# Fitting an antibody to a T9SS sorting domain

How does an antibody grip a surface where oily patches lie beside charged side chains? Covering the patches sheds water favorably, but burying a charge is costly unless a partner compensates. That is the problem posed by this target, a T9SS type A sorting domain-containing protein from Flavobacteriaceae.

Target sequence: MKILYLTAFLLVSLWSYGQEKPTAETGPSQEIPNFKLYPNPAYSDVVYITSDYNDTKIITVYDVLGEVVLRDRISTNSLNISRLVPGVYVLQVKERHKSMTRKLVVK

Starting antibody Fv: VH: EVQLQQSGAELVRPGALVKLSCKASGFSIYDYFIHWVKQRPEQGLELIGWILPLFGMIIYDPKFQDKASITADTSSNTAYLQLSSLTSEDTAVYYCARADDDDFSYWGQGTTLTVSS VL: DIKMTQSPSSMSASLGESVTITCKASRDIGKGISWYQQKPWKSPKTLIYYGSEVADGVPSRFSGSGSGQDYSLTISSLESDDTATYYCLQQFNRYSTFGSGTKLELK

Every structure and binding effect described here is predicted by computation, not measured. Numbering runs sequentially along each chain. Antibody residues are marked VH or VL, and unmarked ones belong to the target.

At the start, VH CDR-H2 covers a hydrophobic patch around Val90, while acidic CDR-H3 faces Arg71 and Lys94. Each candidate is compared with the baseline, the best design so far.

## VH phenylalanine 55 to methionine, VL glutamine 91 to alanine

Would this variant be a stronger or a weaker candidate for binding the target? Stronger, the prediction suggests. In CDR-H2, VH Met55 keeps the ring's contacts with Val88, Val90 and Lys103, giving up Tyr89. In CDR-L3, VL Ala91 still bonds to Arg71, since that hydrogen bond uses its backbone. A flexible methionine may suit the valines, but neither swap can be credited alone. Both enter the baseline.

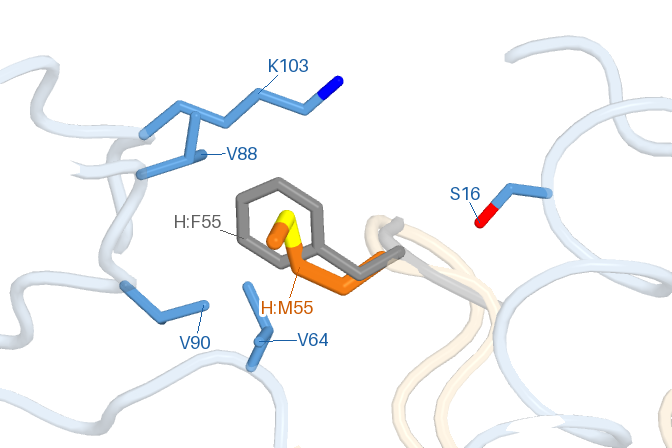
VH phenylalanine 55 to methionine near Val88, Val90 and Lys103, with the old binder laid onto the new pose (old side chain gray, new orange, target blue). The close-ups each come from a single predicted structure, whose polar contacts are dashed; the text goes by what most predictions agree on, which may be fewer bonds.

## VH aspartate 103 to glutamine, VL alanine 91 to valine

Is this binder improved by these swaps? It appears not; predicted binding worsens. VH Asp103 forms a salt bridge from CDR-H3 to Lys94, which neutral glutamine only grazes, and VH Asp100 loses its bridge there too. VL Val91 retains the backbone bond to Arg71. Lost charge pairing is a plausible cause, though valine may contribute. The baseline stands.

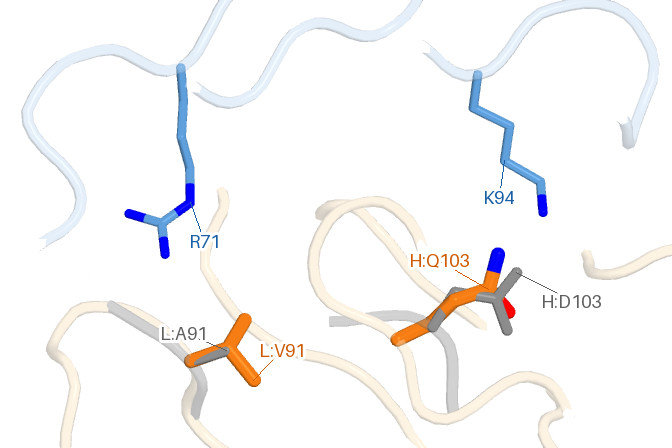
VH aspartate 103 to glutamine and VL alanine 91 to valine, with Arg71 and Lys94.

## VH methionine 57 to leucine

Is binding to the target diminished in this variant? No, it is predicted to be undiminished. This CDR-H2 methionine rests against Val64 and Gly66, whereas leucine meets Val64 and Leu65. Either aliphatic side chain seems to suit this loop, and with no clear gain, methionine stays.

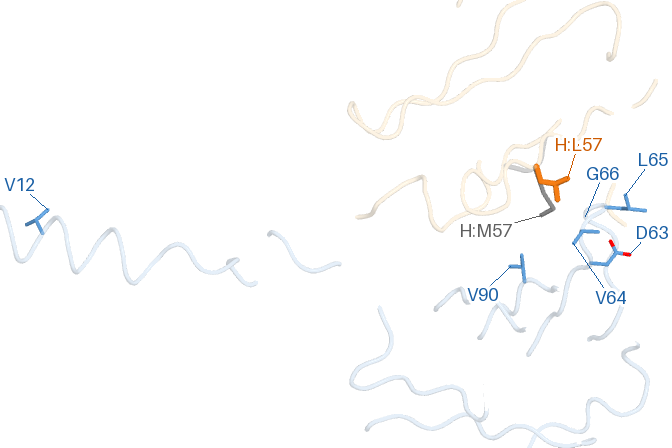
VH methionine 57 to leucine beside Val64, Leu65 and Gly66.

## VH isoleucine 51 to glutamate

Would a glutamate here make a stronger or a weaker candidate? Neither; it seems equivalent in the prediction. Neither side chain at this CDR-H2 position holds a lasting contact with the target, which probably explains the indifference. Isoleucine remains.

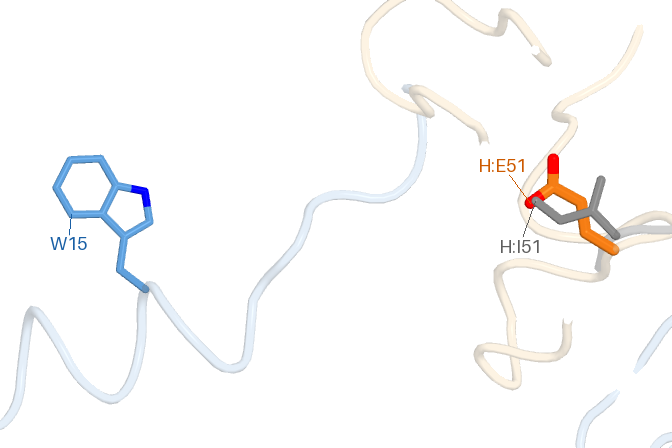
VH isoleucine 51 to glutamate, with the target's Trp15.

## VH methionine 57 to tyrosine

Is this binder improved by a tyrosine here? It appears not; modelled binding worsens. Tyrosine keeps the contacts with Val64 and Gly66 and adds hydrogen bonds to the backbone of Asp63 and Val64, so the contacts do not explain the decline. Perhaps a rigid, polar ring fits less comfortably than methionine or leucine. It is dropped.

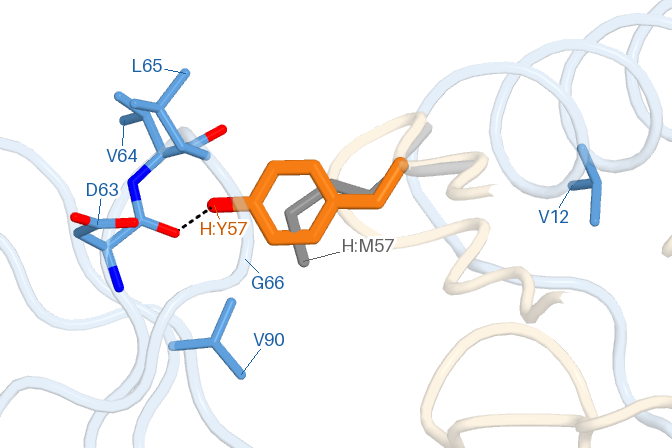
VH methionine 57 to tyrosine beside Asp63, Val64 and Gly66.

## VH aspartate 101 to threonine

Is binding diminished in the threonine variant? No; it is predicted to be enhanced. This CDR-H3 aspartate hydrogen-bonds to Thr60 and Tyr62 and pairs with Arg71. Threonine instead nestles against Ile58, Gln92 and Val93, bonding to Tyr62 and Gln92 through its backbone, while VH Asp102 takes over the bridge to Arg71. A small neutral residue is probably cheaper to bury against these strands than a carboxylate. Threonine joins the baseline.

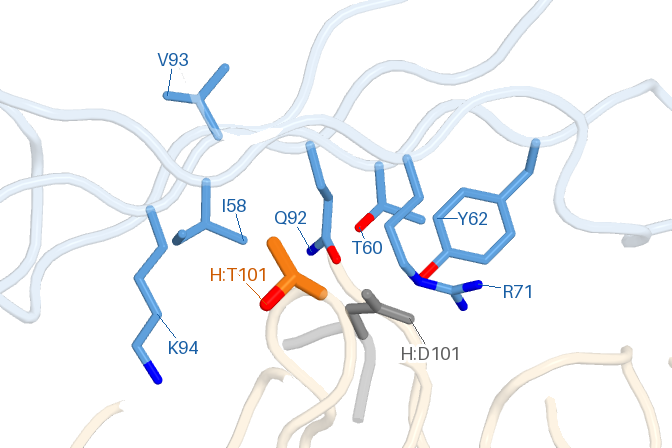
VH aspartate 101 to threonine among Ile58, Thr60, Tyr62, Arg71, Gln92 and Val93.

## VH leucine 52 to phenylalanine, VL tyrosine 50 to arginine

Would this pair give a stronger or a weaker candidate? Much weaker, by prediction. VH Phe52 touches Val90 as leucine does. In CDR-L2, VL Tyr50 lies against Ile58, Arg71 and Arg73 and bonds to the backbone of Arg73. Arginine trades Arg73 for bonds to Ile59 and Thr60, and brings positive charge close to Arg71. Repulsion is a likely culprit, though phenylalanine's share is unknown. Neither swap is kept.

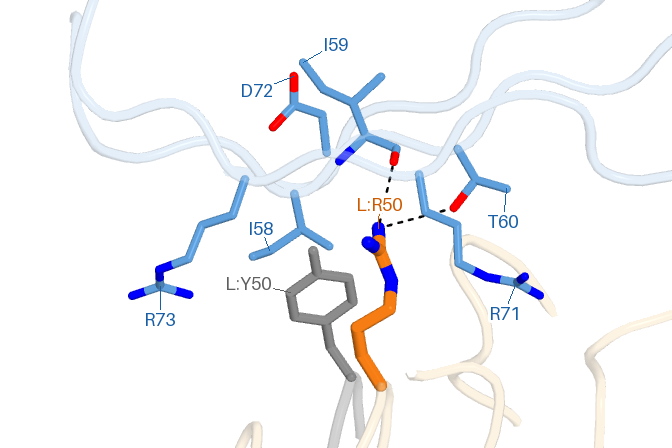
VL tyrosine 50 to arginine with Ile58, Thr60, Arg71 and Arg73.

## VH tyrosine 30 to threonine, VL phenylalanine 92 to leucine

Is this binder improved by replacing these rings? It appears not; computed binding worsens. VH position 30, in CDR-H1, has no persistent target contact either way, and VL position 92, in CDR-L3, only brushes Val68 and Arg71 with either residue. The contacts offer no explanation, though a ring might support its own loop. Both rings stay.

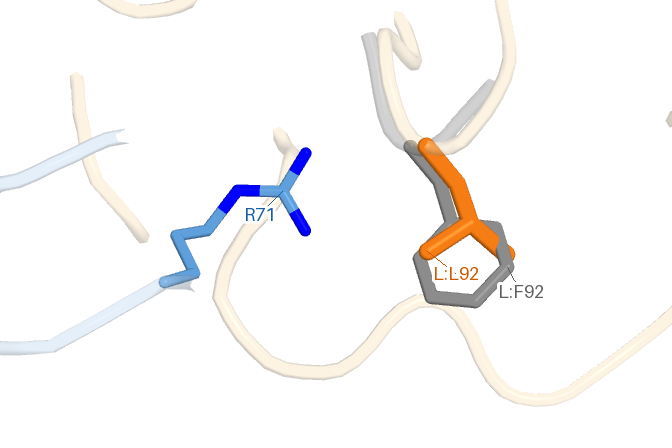
VL phenylalanine 92 to leucine near Arg71.

## VL arginine 94 to lysine

Is binding diminished in the lysine variant? No, the model leaves it about level. At this CDR-L3 position, both residues bond to the backbone of Leu65, lie along Gly66 and Glu67, and form a salt bridge with Glu67. Arginine's additional backbone bond to Glu67 seems dispensable. The baseline is unchanged.

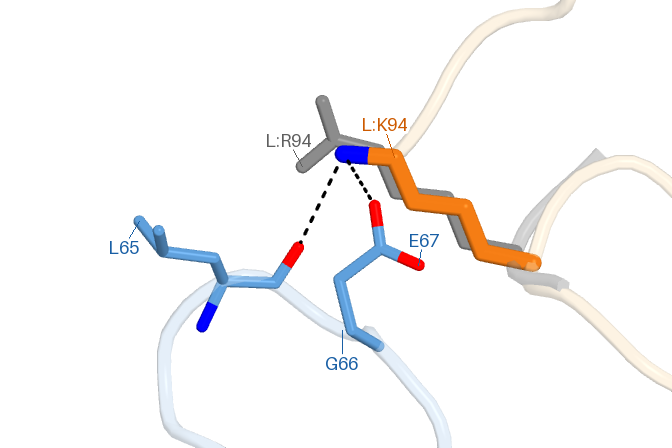
VL arginine 94 to lysine beside Leu65, Gly66 and Glu67.

## VH aspartate 102 to tyrosine

Would the tyrosine variant be a stronger or a weaker candidate? Neither; its predicted binding seems equivalent. This CDR-H3 position exchanges its salt bridge with Arg71 for contact with Ile58. The pose shifts, and VH Arg98 gains a bridge to Glu31, so gains may offset losses. Aspartate is retained.

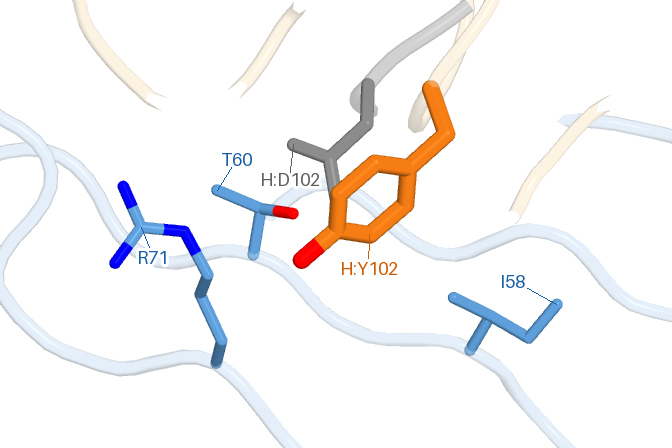
VH aspartate 102 to tyrosine with Ile58, Thr60 and Arg71.

## VH tyrosine 32 to arginine

Is this binder improved by an arginine here? It appears so, according to the prediction. The CDR-H1 tyrosine bonds to the backbone of Ser99. Arginine keeps that bond and also reaches the side chain of Ser99 and the backbone of Gln30, while VH Asp100 regains its bridge to Lys94. The long reach and branched hydrogen-bond donors of arginine plausibly tie these separate stretches together. It enters the baseline.

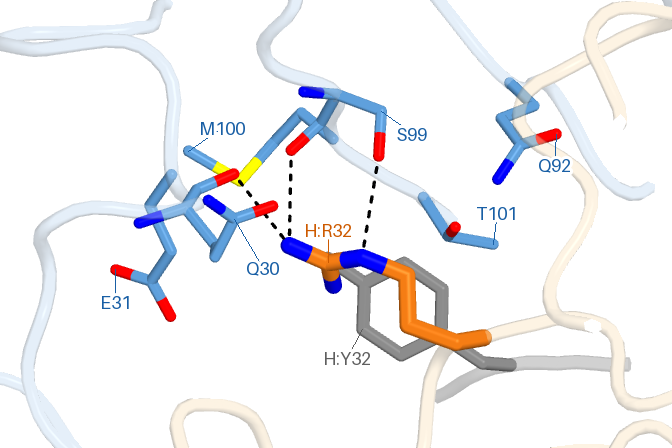
VH tyrosine 32 to arginine with Gln30, Glu31 and Ser99.

## VH aspartate 100 to asparagine, VL glutamate 53 to tyrosine

Is binding diminished in this variant? Yes, the predicted drop is large. In CDR-H3, VH Asn100 still bonds to Ser99 and adds Gln92, but forfeits the salt bridge with Lys94. In CDR-L2, VL Tyr53 replaces a salt bridge to Arg73 with a hydrogen bond and close contact. Neutral groups seem poor substitutes against these basic residues, though the swaps cannot be separated. Both acids stay.

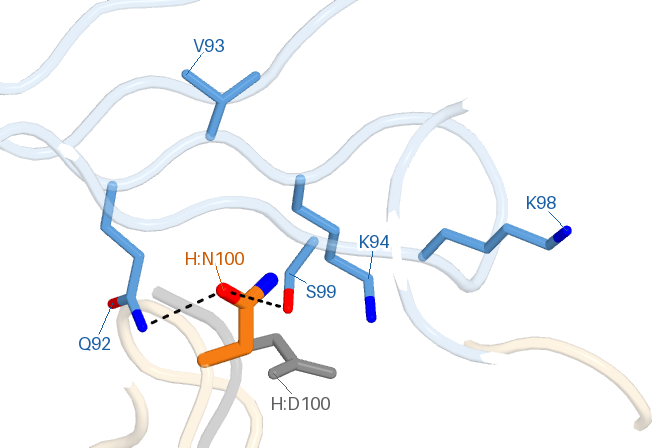
VH aspartate 100 to asparagine with Gln92, Lys94 and Ser99.

## VH aspartate 103 to glutamate, VL tyrosine 49 to leucine

Would this variant be a stronger or a weaker candidate? Weaker, it seems from the model. VH Glu103 preserves the salt bridge with Lys94 but fits less snugly against it. The framework ring of VL Tyr49 also leans on Lys94, which leucine merely skims, and VH Asp100 loses its bridge. Lys94 may need close enclosure as well as opposite charge. Both swaps are set aside.

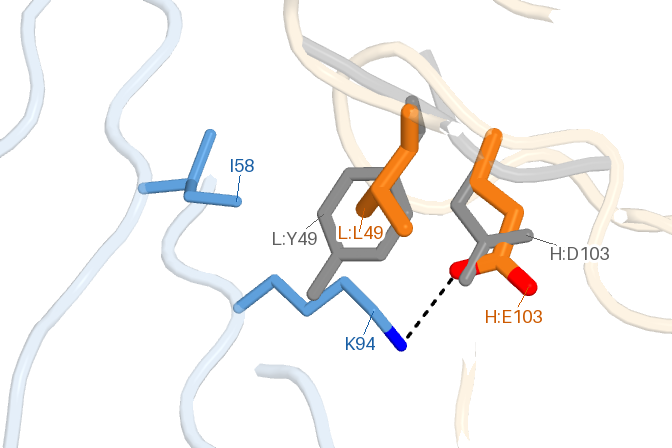
VH aspartate 103 to glutamate and VL tyrosine 49 to leucine, with Ile58 and Lys94.

## VH arginine 32 to lysine, VH aspartate 100 to serine

Is this binder improved by these swaps? It appears not; binding is expected to worsen. VH Lys32 leaves Gln30 and Ser99 for a bond to Ser29 and a salt bridge with Glu31. VH Ser100 hardly reaches Lys94 or Ser99, both of which aspartate holds. Either loss could outweigh the new contacts, and the baseline stands.

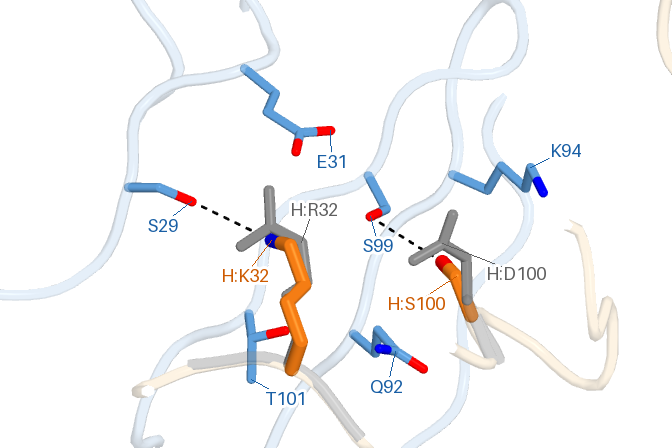
VH arginine 32 to lysine and VH aspartate 100 to serine, with Ser29, Glu31, Lys94 and Ser99, the old binder laid onto the new pose.

## VL arginine 94 to lysine, revisited

Is binding diminished by this swap now that the baseline carries VH Arg32? No, it is again predicted to hold steady. Lysine reproduces the contacts with Leu65, Gly66 and Glu67, suggesting that either long, positive side chain serves. Arginine stays.

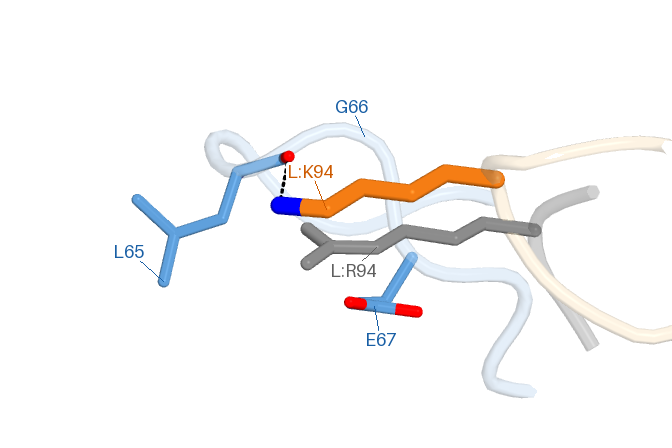
VL arginine 94 to lysine with Leu65, Gly66 and Glu67.

## VH arginine 32 to tyrosine, VL glutamate 53 to aspartate

Would this pair make a stronger or a weaker candidate? Weaker, the prediction indicates. VH Tyr32 bonds only to the backbone of Ser99, and VH Asp100 loses its bridge to Lys94. The shorter VL Asp53 still pairs with Arg73 but no longer touches Ile58. The result fits the earlier preference for VH Arg32, although aspartate may add to the cost. Neither is adopted.

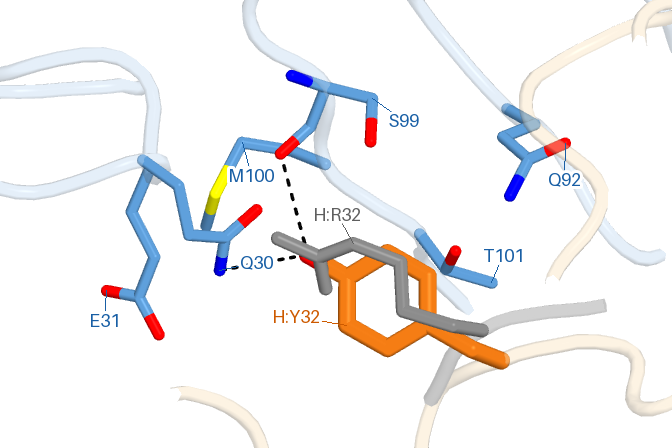
VH arginine 32 to tyrosine with Gln30, Glu31 and Ser99.

## What this target wants from a binder

The best design carries VH Arg32, VH Met55, VH Thr101 and VL Ala91. Its modelled interface is confident, and its predicted binding is far better than at the start.

Final sequence: VH: EVQLQQSGAELVRPGALVKLSCKASGFSIYDRFIHWVKQRPEQGLELIGWILPLMGMIIYDPKFQDKASITADTSSNTAYLQLSSLTSEDTAVYYCARADTDDFSYWGQGTTLTVSS VL: DIKMTQSPSSMSASLGESVTITCKASRDIGKGISWYQQKPWKSPKTLIYYGSEVADGVPSRFSGSGSGQDYSLTISSLESDDTATYYCLQAFNRYSTFGSGTKLELK

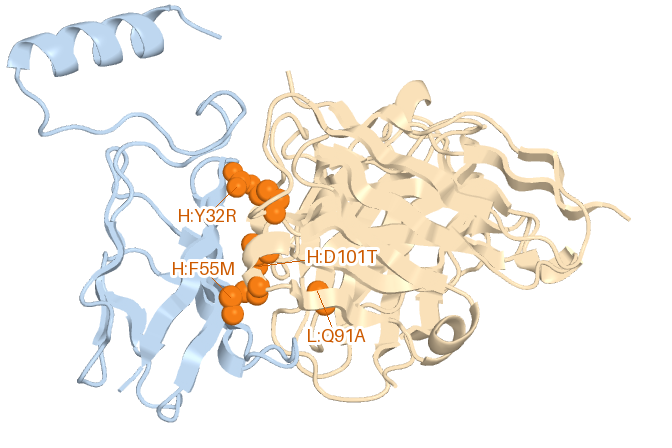
The final complex, target pale blue and binder pale orange, with side chains that differ from the start as orange spheres.

The clearest preferences in the predictions, each from a single swap, are a small neutral threonine at VH 101, against Ile58 and Gln92, and an arginine at VH 32, spanning Gln30 and Ser99.

Paired swaps suggest, less certainly, keeping VH Asp100, VH Asp103 and the ring of VL Tyr49 around Lys94, with VL Tyr50 and VL Glu53 facing Ile58 and Arg73. VH Leu52 and VH Met55 give Val90 a nonpolar cover, and VL 91 holds Arg71 through its backbone. There is room for arginine or lysine at VL 94, opposite Glu67, and for methionine or leucine at VH 57.

The predictions disfavor designs that neutralize the acids facing Lys94 and Arg73, bring positive charge beside Arg71, or place tyrosine at VH 57. Extra hydrogen bonds alone do not guarantee better predicted binding.